The surface this nanobody covers on its target, a DUF6916 domain-containing protein from Rhodothermales, consists mostly of β-strands, with a few loops at the edges. Greasy side chains lie there alongside polar and acidic ones. Every structure here is a prediction, and every effect on binding is computed from those structures rather than measured.

The target sequence is: MSTLSKREHFEGKEGMTLKVHLDEQTTAELTQIDYNDKSNEQVDGFSAVFEGPVDQAFDQDLHRVEHPDAGPGELFLVPVVGGDPQKRHYELTVANLKDKPPGGDTKGE

The starting nanobody is: QVQLQESGGGLVQAGGSLRLSCAASGSISLILYTTWYRQAPGKQREWVATMSIFGSTYYASSVEGRFTLSRDNAKNTVYLQMNSLKPEDTAVYYCNLLADYLRYWGQGTQVTVSS

Here is the predicted structure of the unmutated complex.
Amino acid sequence: MSTLSKREHFEGKEGMTLKVHLDEQTTAELTQIDYNDKSNEQVDGFSAVFEGPVDQAFDQDLHRVEHPDAGPGELFLVPVVGGDPQKRHYELTVANLKDKPPGGDTKGE
Amino acid sequence: QVQLQESGGGLVQAGGSLRLSCAASGSISLILYTTWYRQAPGKQREWVATMSIFGSTYYASSVEGRFTLSRDNAKNTVYLQMNSLKPEDTAVYYCNLLADYLRYWGQGTQVTVSS
């Protein structure tokens, strides 16, 4: 099961519905409500915020999900305190190292 | 291969403070999240606090305002400053890293808060 880490699956996708598996027979539906670019000189990264139902809350963990465009994968979702008390909010953070300069040429090492 | 070492646990009186450390060594990867969990005898392990690679911090409601995460990137170490400790904070505290989408666990450090 691969981790869903591509920016294009979340950028501009407010309103998208993501299924999160809570156990083998139970899913919760999250709706993406925010996206933030977090890139800097060393990291290509972003965060996204999702809202979900208060009666299907889940803890921070690596969760199996079904993304409508990318299909099945895994996301590390973190509950965020605050916002609407009638809804639960979760943060996704994705970061990848940017293209490294061609350094560390290690012949045979 | 990443190795984790928790330290800083011990015995402290209620109202006191401790600082836990989670130090990562070995083949160091991109660390997305550092998370502290705790487990008291006879209870389920519970989430305590999380720091993201971008410096965002999140806390369980039972510790918010009393516990603070910080990081020393040069040492690949995350700290949990625990203030205003209560007997209910007594537990083994575990560090967990999410690095390159693999999860690593430490062996735990005991925190005991006496009344």

Numbering runs sequentially along each chain and follows no antibody scheme. Each mutant carries one substitution in the nanobody and is compared with the working design, the best so far, which at first is the starting sequence.

Is the S56→R mutant predicted to bind the target less or more avidly than the working design?

Result: Less avidly. S56, in CDR2, only grazes the target's E91. Arginine might seem a natural partner for that acid, but the mutant yields no reliable model of the complex. The nanobody's Y58 already lies against E91 and hydrogen bonds to it, so a long side chain may have little room there. S56 stays.

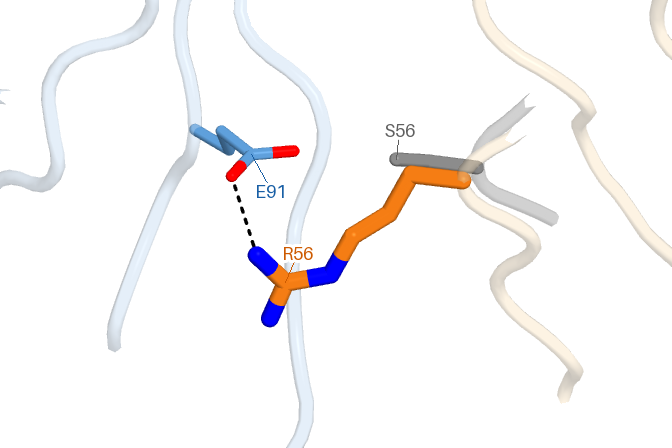
S56→R beside the target's E91, with the old side chain in gray, the new one in orange and target residues in blue. Dashes in these pictures mark polar contacts in a single prediction; only those that persist from model to model count as bonds in the text.

Would L30→F be expected to tighten or loosen the grip on the target?

Result: Loosen it. L30, in CDR1, rests along the target's strand residues A95, N96 and L97. With phenylalanine, the nanobody cannot be placed with confidence. The ring is just as greasy, but it is broader and more rigid, and it may fit this stretch poorly. Leucine is retained.

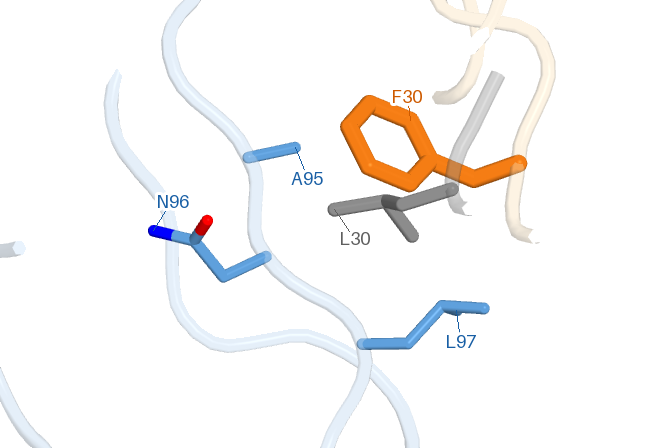
L30→F with A95, N96 and L97 of the target.

Which label suits the predicted effect of L32→I: beneficial, detrimental or neutral?

Result: Neutral. In CDR1, leucine leans on the target's A95, whereas isoleucine meets T93 on the same strand. The two isomers apparently trade one small nonpolar contact for another of similar worth. The working design keeps L32.

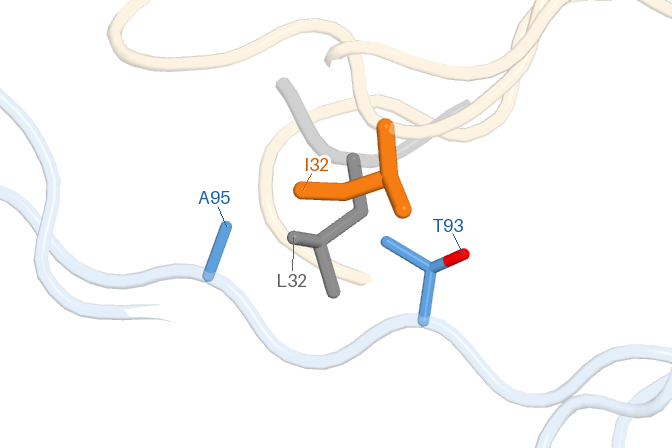
L32→I near the target's T93 and A95.

Up, down or flat: where does modelled binding go after I53→N?

Result: Down, by a large margin. I53, in CDR2, sits against the methyl group of the target's A95, and no dependable complex emerges once it is replaced. Asparagine is shorter and polar, so it probably gives up that hydrophobic contact without finding a partner for its amide. The substitution is dropped.

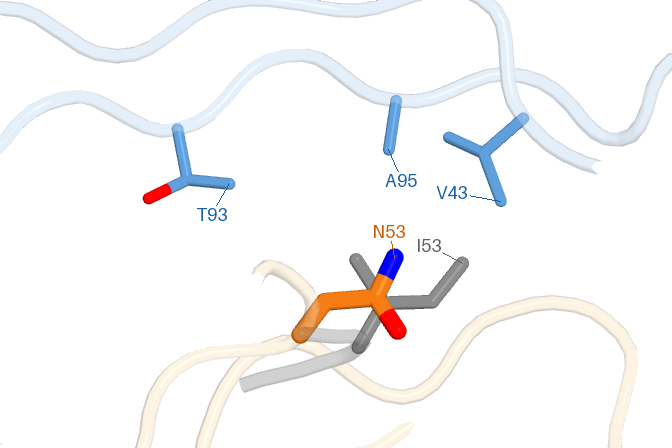
I53→N with the target's V43, T93 and A95.

How does F54→Y affect the computed favourability of binding?

Result: It is essentially unaffected. The CDR2 ring of F54 nestles among the target's K38, V43, G45 and T93. Tyrosine loses the V43 contact, holds the others and hydrogen bonds to the backbone of the target's F46 and V94. Those bonds may merely repay the lost contact and the cost of taking a hydroxyl out of water. F54 remains.

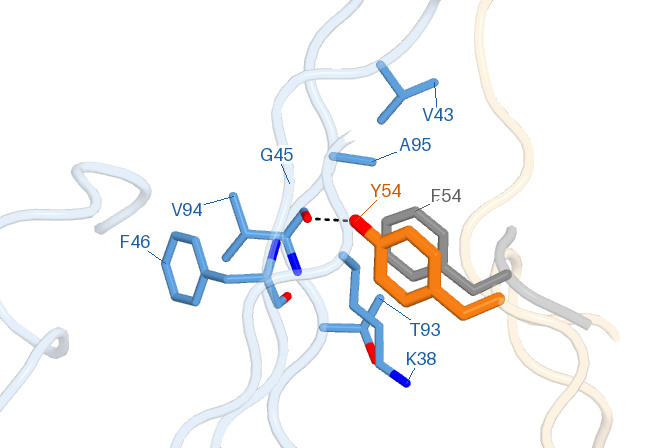
F54→Y among target residues including K38, V43, G45, F46, T93 and V94.

Does predicted binding rise after R103→K?

Result: No, it stays about flat. R103, in CDR3, forms a salt bridge with the target's D61, and lysine forms one too. This suggests that the site is content with either kind of long, positively charged side chain. With nothing gained, arginine stays.

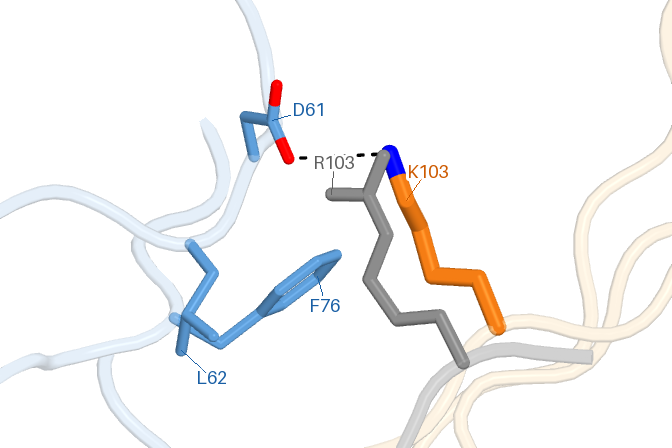
R103→K with the target's D61, L62 and F76.

Compared with the working design, is the Y58→V mutant expected to bind less or more avidly?

Result: More avidly. Y58, in CDR2, covers the target's V78, V80 and E91 and hydrogen bonds to E91. Valine only brushes V78, P79 and V80, so lost contacts alone would suggest the opposite outcome. However, the nanobody's S56 now takes over the hydrogen bond to E91. Removing the ring plausibly lets the loop settle more comfortably against the target. This mutant becomes the working design.

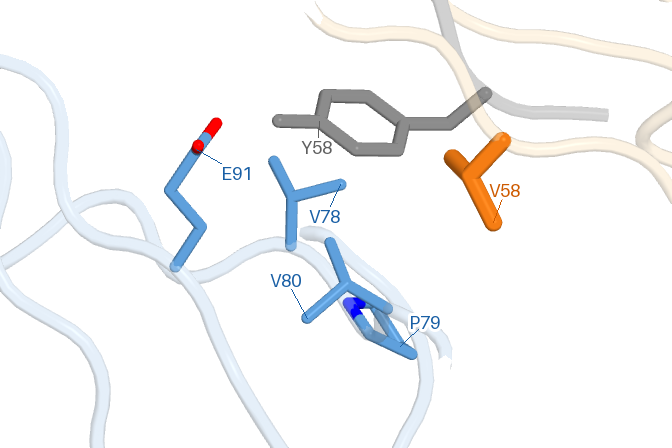
Y58→V with V78, P79, V80 and E91 of the target.

In the prediction, does S52→A tighten or loosen the grip?

Result: It loosens it greatly. S52, in CDR2, makes only glancing contact with the target's E91 and T93, yet removing its hydroxyl leaves the binding mode uncertain. Such light contacts do not explain so large a loss. The hydroxyl may help hold the loop in shape, as serines near turns often do. S52 is kept.

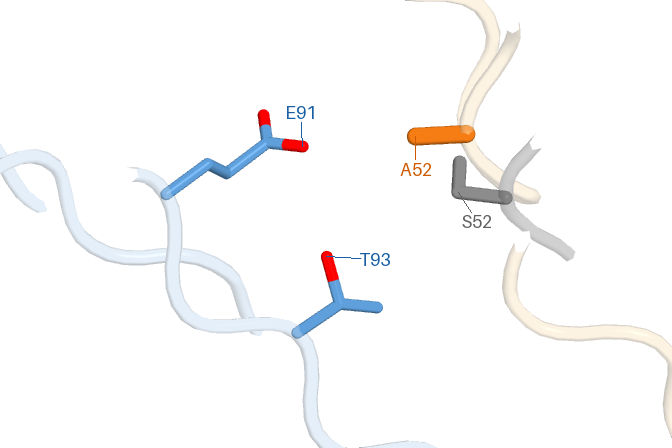
S52→A near the target's E91 and T93.

Is V58→W modelled as beneficial, detrimental or neutral?

Result: Strongly detrimental. Valine just reaches the target's V78, P79 and V80, and a larger hydrophobic group might be expected to cover them better. Instead, tryptophan gives no trustworthy complex. Valine now outranks both aromatic residues tried here, which suggests that bulk at this position crowds the interface. V58 stays.

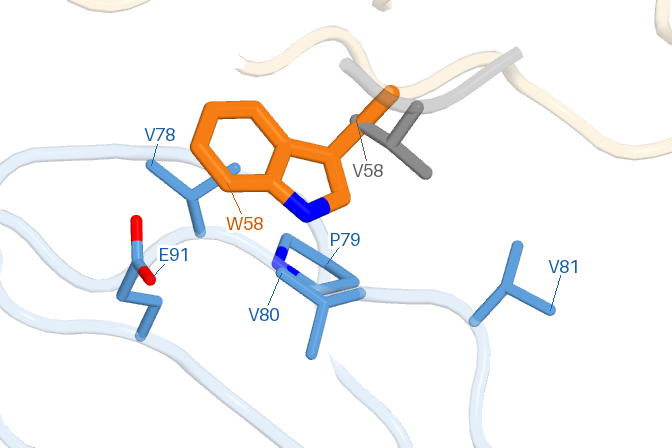
V58→W with the target's V78, P79, V80, V81 and E91.

With V58 in place, is predicted binding up, down or flat after L30→F?

Result: Sharply down. Leucine still lies along the target's A95, N96 and L97, and the phenylalanine mutant again cannot be positioned reliably. A loss in both backgrounds points to a local problem with the ring, one that the change in CDR2 does not relieve. L30 is retained.

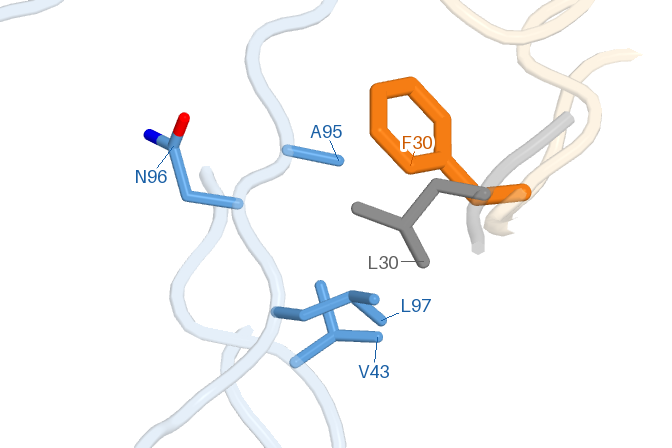
L30→F in the V58 background, with the target's V43, A95, N96 and L97.

What does L30→I do to the modelled favourability of binding?

Result: It leaves it much the same. Isoleucine meets the target's A95, N96 and L97 just as leucine does. Taken with the phenylalanine mutants, this implies that the site accepts an aliphatic side chain of leucine's size, wherever it branches. The working design is unchanged.

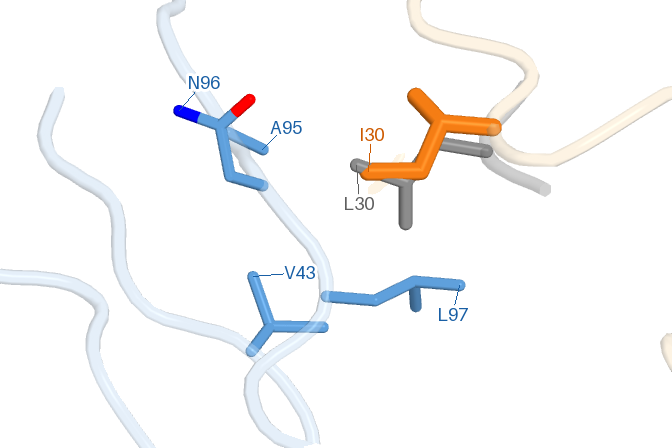
L30→I with the target's V43, A95, N96 and L97.

Determine whether computed binding rises after L32→G.

Result: No, it falls steeply. Glycine removes the side chain that rests on the target's A95, and the model no longer settles on a convincing complex. It also gives the CDR1 backbone more freedom. Since isoleucine was tolerated earlier, the position probably needs hydrophobic bulk, whether for contact or to support the loop. L32 stays.

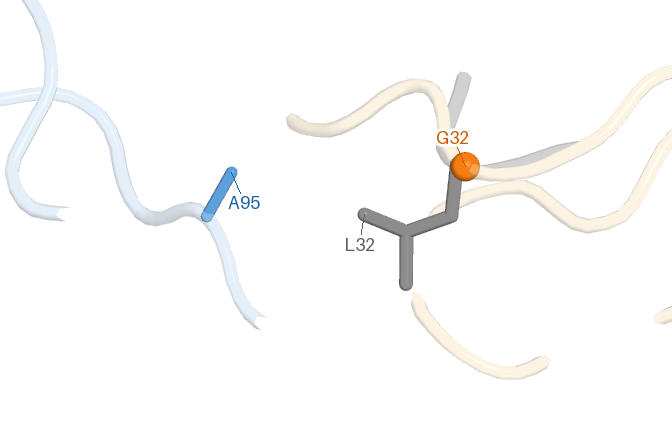
L32→G opposite the target's A95.

Should the I53→V mutant bind less or more avidly, according to the prediction?

Result: Less avidly. Isoleucine sits firmly against the target's A95, while valine, one carbon shorter, only skims T93 and A95. Along with the asparagine mutant, this suggests that position 53 needs both nonpolar character and enough reach. Isoleucine is kept.

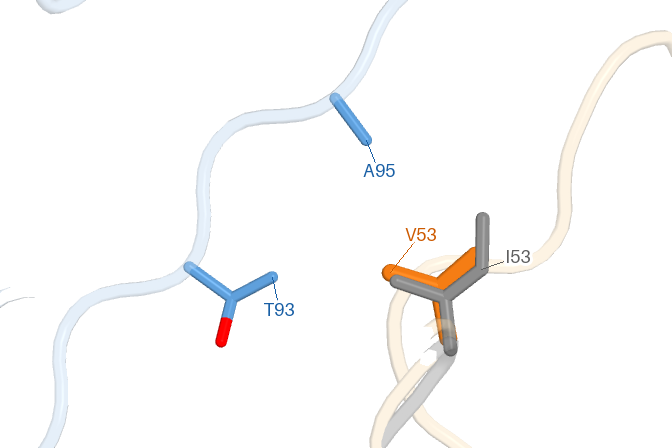
I53→V near T93 and A95 of the target.

Is S56→P predicted to tighten or loosen the hold on the target?

Result: Loosen it, and markedly. In the working design, S56 hydrogen bonds to the target's E91. Proline has neither a hydroxyl nor a backbone NH to donate, and its ring restricts the shape of the loop. Either change could be why no credible complex is found. The substitution is discarded.

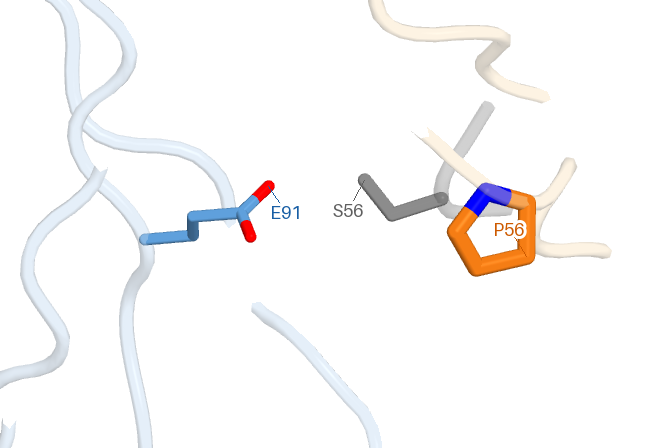
S56→P beside the target's E91.

In the V58 background, is the computed effect of S56→R beneficial, detrimental or neutral?

Result: Beneficial. Serine's hydrogen bond to the target's E91 gives way to a salt bridge, and the long arginine side chain also lies against the target's V80 and E91. The same substitution scored as a loss in the starting design, which differs only in having Y58. That tyrosine contacted V80 and E91 too, so the two large residues probably compete for one space. A substitution can therefore be worth retesting once a neighbour changes. R56 joins V58 in the working design.

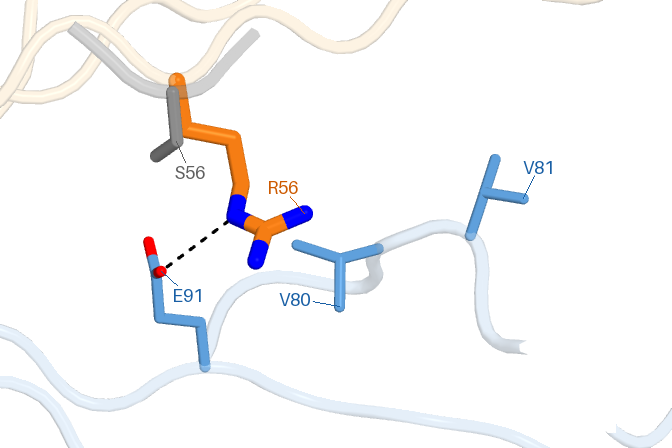
S56→R in the V58 background, with the target's V80, V81 and E91.

After L98→F, is expected binding up, down or flat?

Result: Up. At this CDR3 position, leucine and phenylalanine both rest against the target's F76, but phenylalanine offers a broader, aromatic face to that ring. The nanobody's Y101 also gains a hydrogen bond to the target's S5 and a contact with its L62. The improvement may come from closer ring contact, from a resettling of CDR3, or from both. F98 is carried forward.

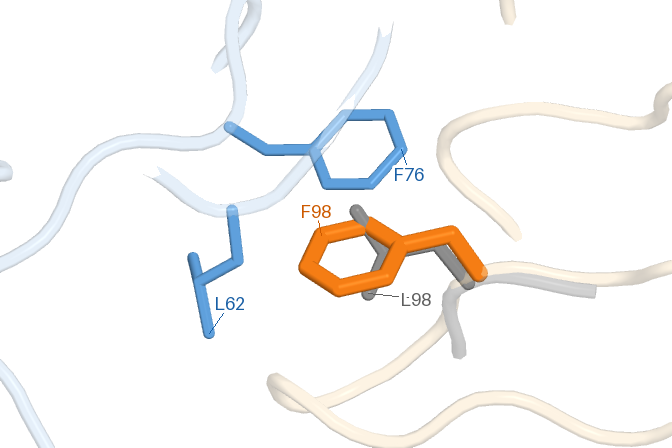
L98→F with the target's L62 and F76.

The best design overall carries S56→R + Y58→V + L98→F. It is predicted to bind far better than the starting nanobody, and its interface is modelled with confidence.

Its sequence is: QVQLQESGGGLVQAGGSLRLSCAASGSISLILYTTWYRQAPGKQREWVATMSIFGRTVYASSVEGRFTLSRDNAKNTVYLQMNSLKPEDTAVYYCNLFADYLRYWGQGTQVTVSS

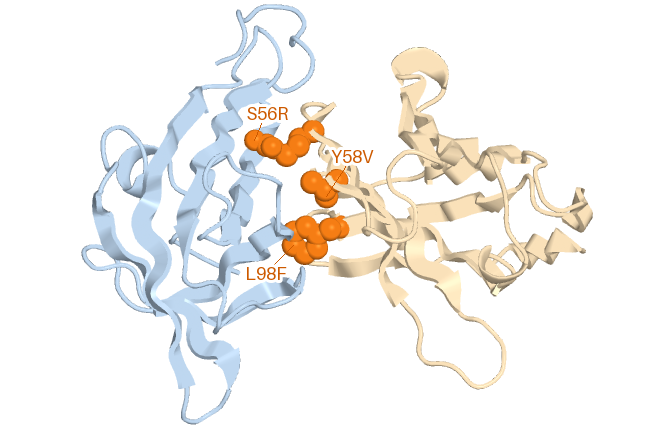
The whole final complex, with the target in pale blue, the nanobody in pale orange and the side chains that differ from the start as orange spheres.

For this target, the predictions favor well-fitted hydrophobic side chains over the strands. The target's A95 to L97 stretch suits leucine or isoleucine at nanobody position 30, and either also serves at 32. Isoleucine is preferred at 53, although it is not among the final model's direct contacts. Position 54 takes phenylalanine or tyrosine near the target's K38, G45 and T93, and position 98 does better with phenylalanine against the target's F76.

The target's acids call for positive partners: arginine or lysine at nanobody position 103 for D61, and arginine at 56 for E91, provided that 58 is small, as valine is. Other contacts in the final model come from positions that are never varied here. The nanobody's Y33 covers the target's F76, V78 and T93 and hydrogen bonds to E91 and T93. Its T35 and T50 hydrogen bond to the target's Q60, and its Y101 reaches the target's S2, S5 and L62.

The predictions disfavor aromatic bulk at nanobody positions 30 and 58, glycine at 32, a shorter or polar residue at 53, and proline at 56. They also argue for keeping S52, however lightly it touches the target.